# A minibinder against a RelE/ParE family toxin

## The starting design

The starting design was a helical minibinder of 76 residues, directed against a type II toxin-antitoxin system RelE/ParE family toxin from Thermoleophilia.

Target: MANDEPRAAMVAGPDGREVVLLARIRKDKIARDHPELVDRLDAVIETVAKPDHFEPDALPARTRFYRRNVGPSRWLMVVVSYEQQPTRIITALANRKDPKRWKP

Starting binder: QEEEELYASPAMAREFKSRFEAVKKSGSPEELKKGQRIIQEALDKKVYQREVMQLMHEVMRMIARRKKEEEEEEEQ

All structures were computed, so every effect on binding is a prediction, not a measurement.

The binder's helix 3 lay across the target strand carrying F54, E55 and P56, with H57 hydrogen-bonded to target T63. Its helix 2 reached target D15 and R17, and Y48, in the connecting loop, rested on target A61 and E83. Each step edited the running best, initially this design. Residues below belong to the binder unless labelled as the target's.

## Helices 2 and 3 and their connecting loop

Step 1 introduced L43I and E71P, and predicted affinity decreased. L43 had packed against target Y82, whereas I43 met target E55, P56 and R101 in a different binding pose. Position 71 had no stable contact in either form, but proline can disrupt a helix, so either edit could have been responsible.

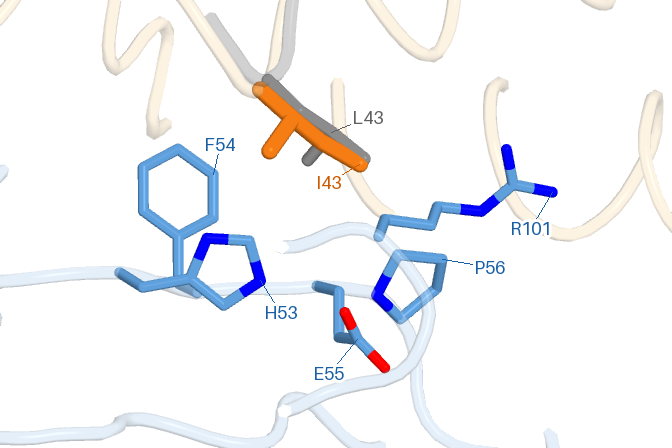
L43I with the designs superimposed, showing the old side chain in gray, the new one in orange and target residues H53, F54, E55, P56 and R101 in blue. Throughout, dashed lines are the polar contacts of just the one model drawn; the description keeps to bonds found in a majority of the models.

Step 2, Q54R with R61E, also lowered predicted affinity. R54 placed a positive charge near target R101, which glutamine had only grazed. E61 still lay against target F54 but lacked arginine's hydrogen bond to its backbone. Charge repulsion was a plausible contributor.

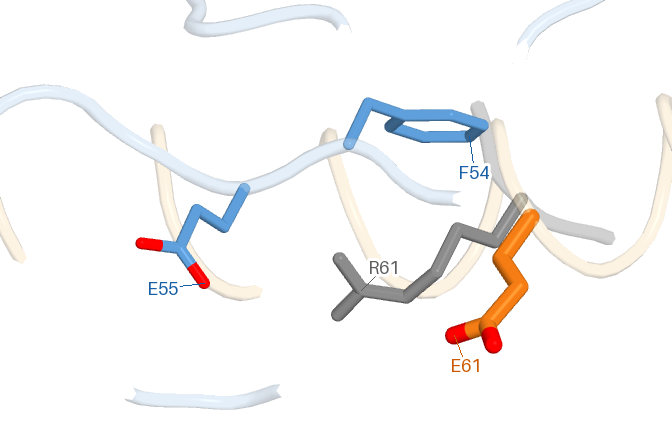
R61E beside target F54 and E55.

Step 3 paired Q40Y with Y48R, and predicted affinity fell sharply. No reliable pose emerged. Q40 had hydrogen-bonded to target R17, and Y48 to the backbone of target Y82, so two separate anchors had changed at once.

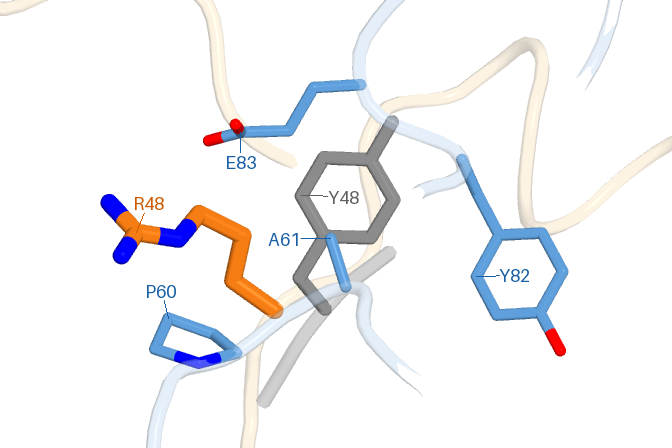
Y48R near target P60, A61, Y82 and E83, with the designs superimposed.

In step 4, Y48F and H57I left predicted affinity essentially unchanged. F48 gave up the backbone hydrogen bond but packed against target A61, Y82 and E83. I57 covered the same target residues as histidine without bonding to T63, and M60 gained contact with target Y82. Nonpolar packing may have offset the lost bonds, but the edits were not kept.

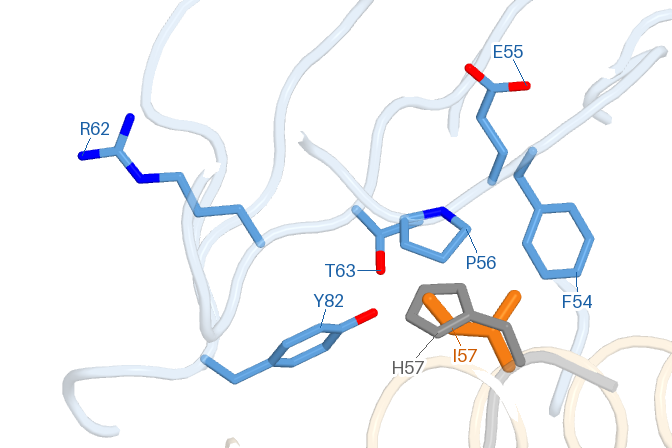
H57I among target F54, E55, P56, R62, T63 and Y82.

Step 5 combined Q36R with Y48F, and predicted affinity increased, making this the running best. R36 retained glutamine's hydrogen bond to the backbone of target D15, while F48 packed as in step 4. Helix 2 engaged more closely: I39 and Q40 gained contacts with target D15, and Q40 packed on target R17. Meanwhile, I63 and A64 loosened from target D15 and P14. Neither edit was tested alone.

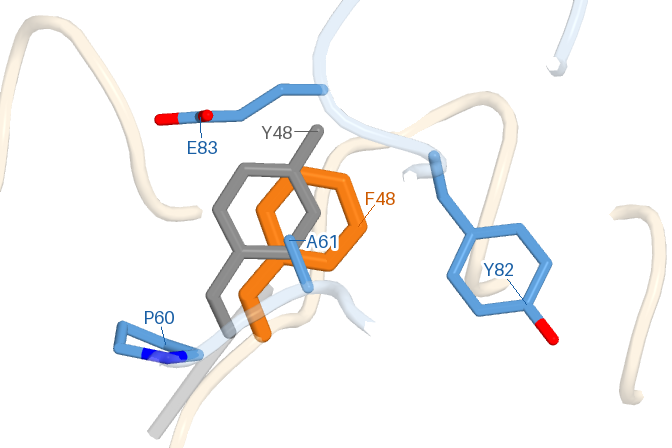
Y48F against target P60, A61, Y82 and E83.

## The helix 3 face and its neighbours

With Y7V, H57I and K67V in step 6, predicted affinity dropped steeply, and the binder could not be placed with confidence. Y7 had rested on target P60, whereas K67 had no persistent partner. Because H57I had been tolerated in step 4, the valines were suspects, although that test had used a different background.

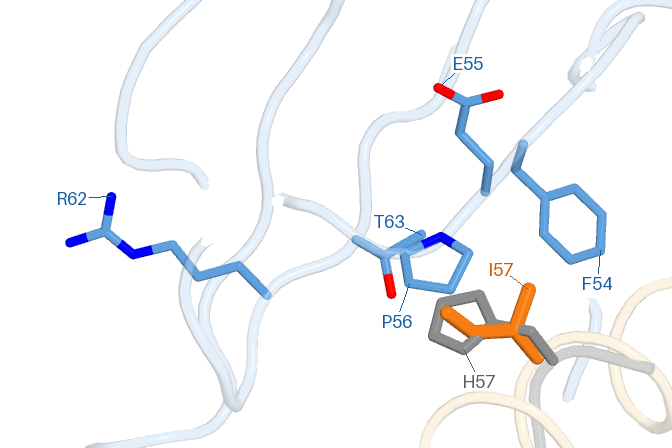
H57I near target F54, E55, P56, R62 and T63, with the designs superimposed.

Step 7 made Q54K, R61W and I63M, with no appreciable change in predicted affinity. K54 made no lasting contact, W61 packed on target F54 without arginine's backbone bond, and M63 reached target D15. M60 gained target F65, but D44 lost its salt bridge to target R17 and Q40 a bond to target D15. Gains and losses appeared to balance, and the running best stood.

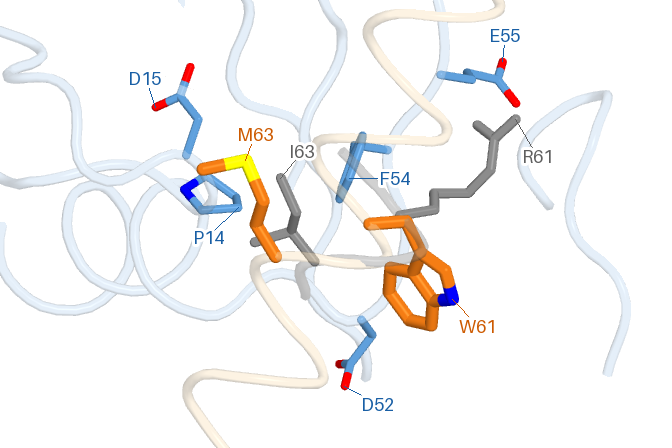
R61W and I63M near target P14, D15, D52, F54 and E55.

A large decrease in predicted affinity followed I39N and M60I in step 8. The pose became uncertain. I39 had packed on target D15, and M60 on target D15 and F54. Polar asparagine and shorter, branched isoleucine may have filled these spaces poorly.

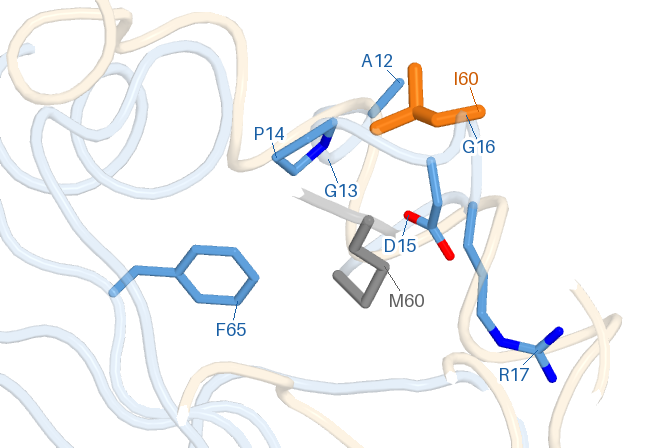
M60I near target P14, D15, G16, R17 and F65, with the designs superimposed.

Step 9 tested M53V with R61W, and predicted affinity decreased greatly. M53 had packed on target A61 and Y82, whereas V53 met target P56. W61 lay against target H53 and F54 and kept the backbone hydrogen bond. In helix 2, however, I39 and Q40 lost contacts with target D15, and L43 with target R17. The cost may have arisen there, away from the edited sites.

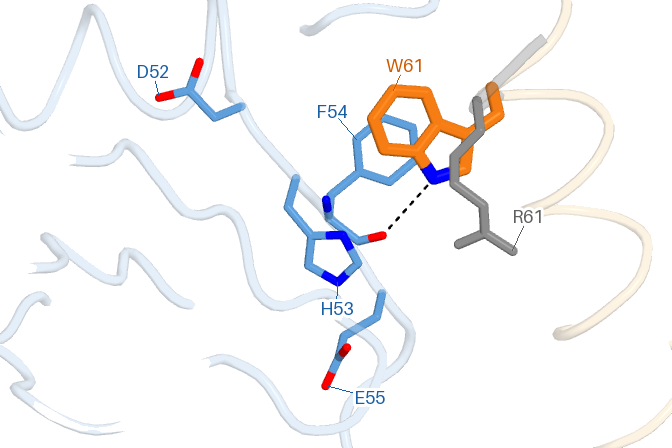
R61W beside target D52, H53, F54 and E55.

L6Q, I39V and A64G, in step 10, reduced predicted affinity substantially. Q6 lost leucine's faint contact with target E83, V39 scarcely reached target D15, and G64 lacked alanine's packing on target F54. Q40 also loosened from target D15 and R17. Smaller side chains probably left gaps, and glycine may have weakened helix 3.

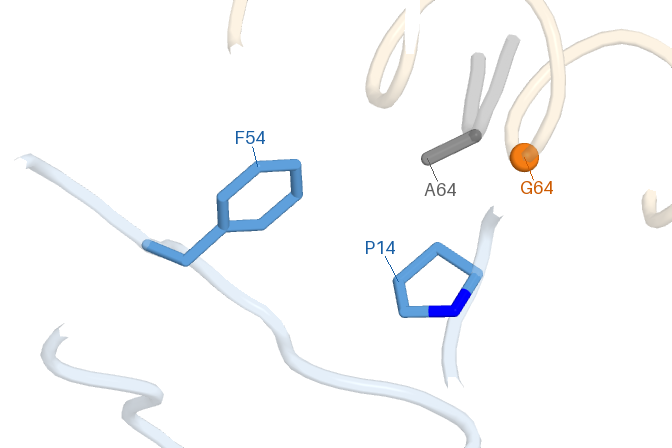
A64G near target P14 and F54.

## The contacts at target R17 and Y82

Step 11 brought Q40Y and K67A, and predicted affinity declined sharply. Again there was no dependable pose. Q40 had hydrogen-bonded to target D15 and R17, while K67 had no stable contact. Together with step 3, this suggested that a bulky ring could not replace glutamine's amide, though Q40Y was never tested alone.

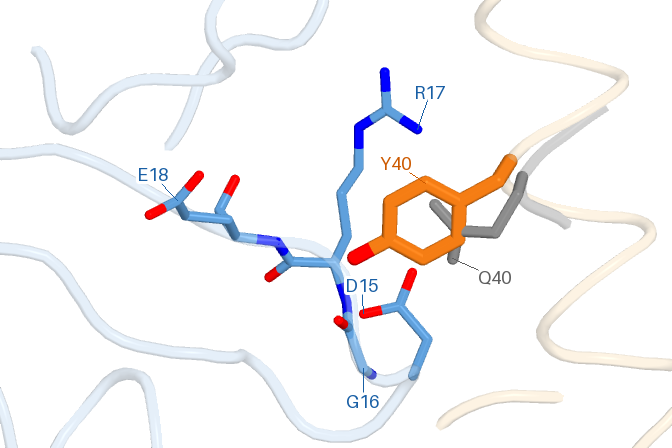
Q40Y near target D15, G16, R17 and E18, with the designs superimposed.

In step 12, L6M and F48L produced a large decrease in predicted affinity. M6 no longer brushed target E83, while L48 touched the same target residues as phenylalanine: A61, Y82 and E83. Elsewhere, Y7 left target P60, and I39 and Q40 lost contacts with target D15. A flat ring at position 48 may have seated the binder better, but the local contacts did not explain so large a loss.

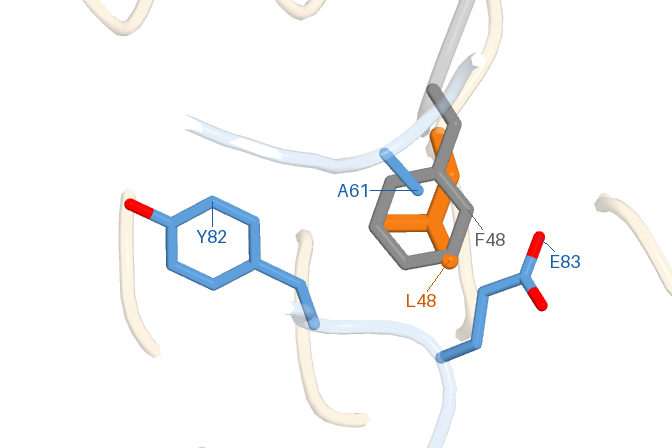
F48L against target A61, Y82 and E83.

Step 13 changed F48M, H57S and M60I together, and predicted affinity was much lower. The binder adopted another pose, with M48 on target F54, E55, P56 and T63, the patch previously covered by H57. S57 only skimmed target D52, and I60 packed on target P14 and F54, having left D15. Altering these central side chains probably removed the shape match that had set the original orientation.

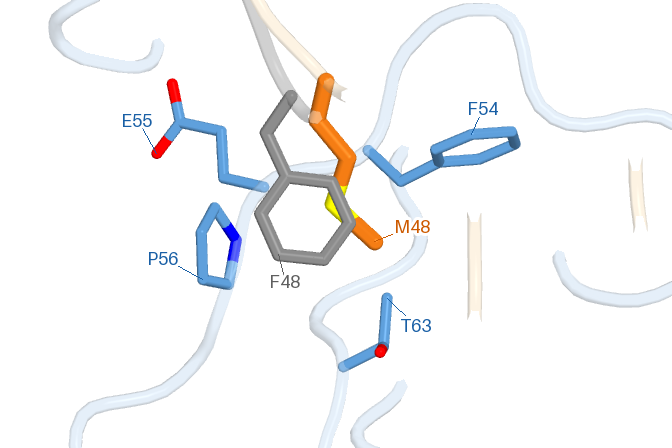
F48M near target F54, E55, P56 and T63, with the designs superimposed.

## The patch around target P14 and F54

Step 14 introduced S18A, M56R and A64M; predicted affinity increased, and the variant became the running best. Position 18 stayed clear of the target, and R56 made only glancing contact with target D15, T63 and Y82. Where alanine had touched target F54 alone, M64 also reached target P14 and P51. M60 gained target P14 and F65, although M53 left target Y82 and Q40 lost a bond to target D15. Fuller coverage of this nonpolar patch was the likeliest explanation, but no variant isolated it.

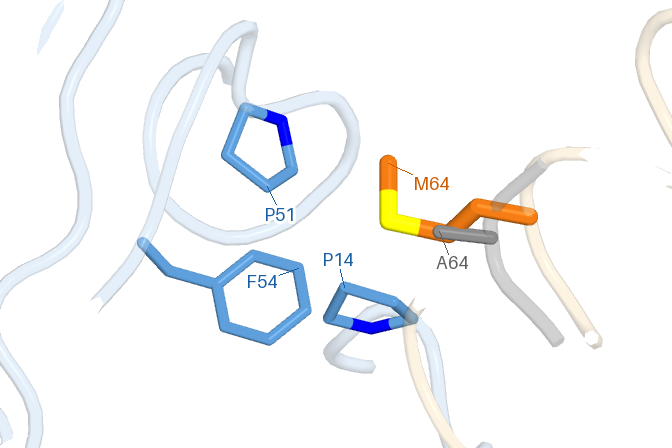
A64M against target P14, P51 and F54.

A8S, M53V and R61W in step 15 raised predicted affinity, and all were carried forward. Position 8 made no stable contact before or after. V53 traded target A61 for P56, and W61 exchanged arginine's backbone bond for packing across target H53 and F54. Q54 gained a hydrogen bond to target R101, while F48 lost target E83 and H57 packed less against target T63. The same M53V and R61W pair had fared badly in step 9, so its effect apparently depended on A8S, the step 14 edits, or both.

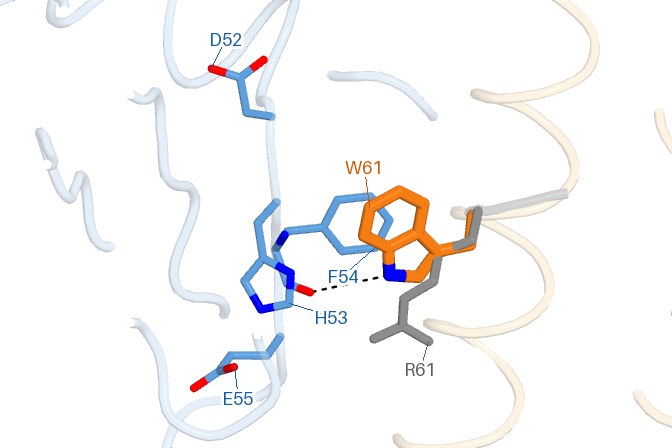
R61W against target D52, H53, F54 and E55.

Step 16 applied F48Y, I63M and M64L, and predicted affinity decreased, so the edits were dropped. Y48 kept target P60 and A61 but lost Y82. L64 kept target P14 and P51 but lost F54. M63 gained target D15, which apparently did not compensate for losing contact with those aromatic rings.

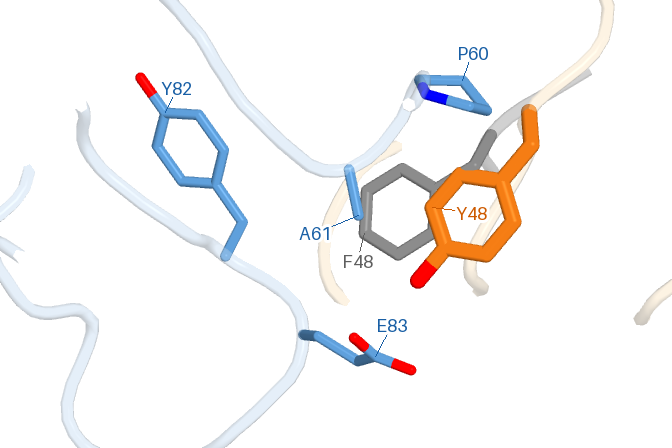
F48Y near target P60, A61, Y82 and E83.

## The resulting complex

The step 15 design was the best overall, with a confidently modelled interface and far higher predicted affinity than the start. It carried A8S, S18A, Q36R, Y48F, M53V, M56R, R61W and A64M.

Final binder: QEEEELYSSPAMAREFKARFEAVKKSGSPEELKKGRRIIQEALDKKVFQREVVQLRHEVMWMIMRRKKEEEEEEEQ

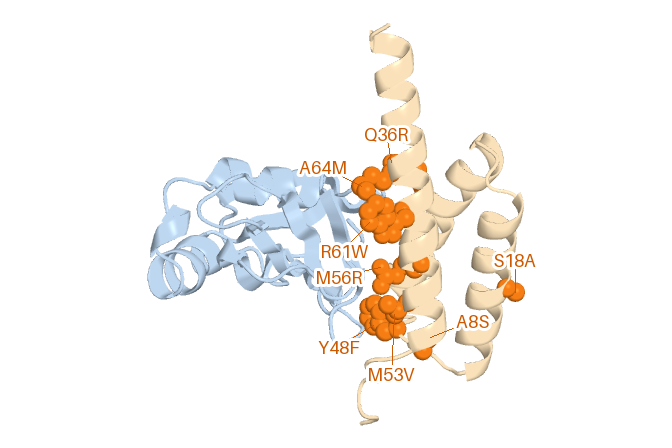
The whole final complex, with the target in pale blue, the binder in pale orange and side chains that differ from the start as orange spheres.

## What the target wants from a binder

The predictions favored broad nonpolar coverage of target F54 and its surroundings: flexible methionines at binder positions 60 and 64, and, in that setting, tryptophan at 61 and valine at 53. H57 covered the same strand and hydrogen-bonded to target T63, although isoleucine was tolerated in one combination. Phenylalanine at 48 suited target P60, A61 and Y82, with Y7 also resting on target P60.

At target D15 and R17, the models favored the amide of Q40 and the negative charge of D44, flanked by nonpolar I39 and L43. Neutral Q54 offered target R101 a hydrogen bond without repulsion.

Variants with tyrosine at 40, a nonaromatic residue at 48, isoleucine at 60, smaller residues at 39 or 64, or arginine at 54 all had lower predicted affinity. Since every step combined edits, these preferences are inferences, and they may hold only alongside the same neighbouring residues.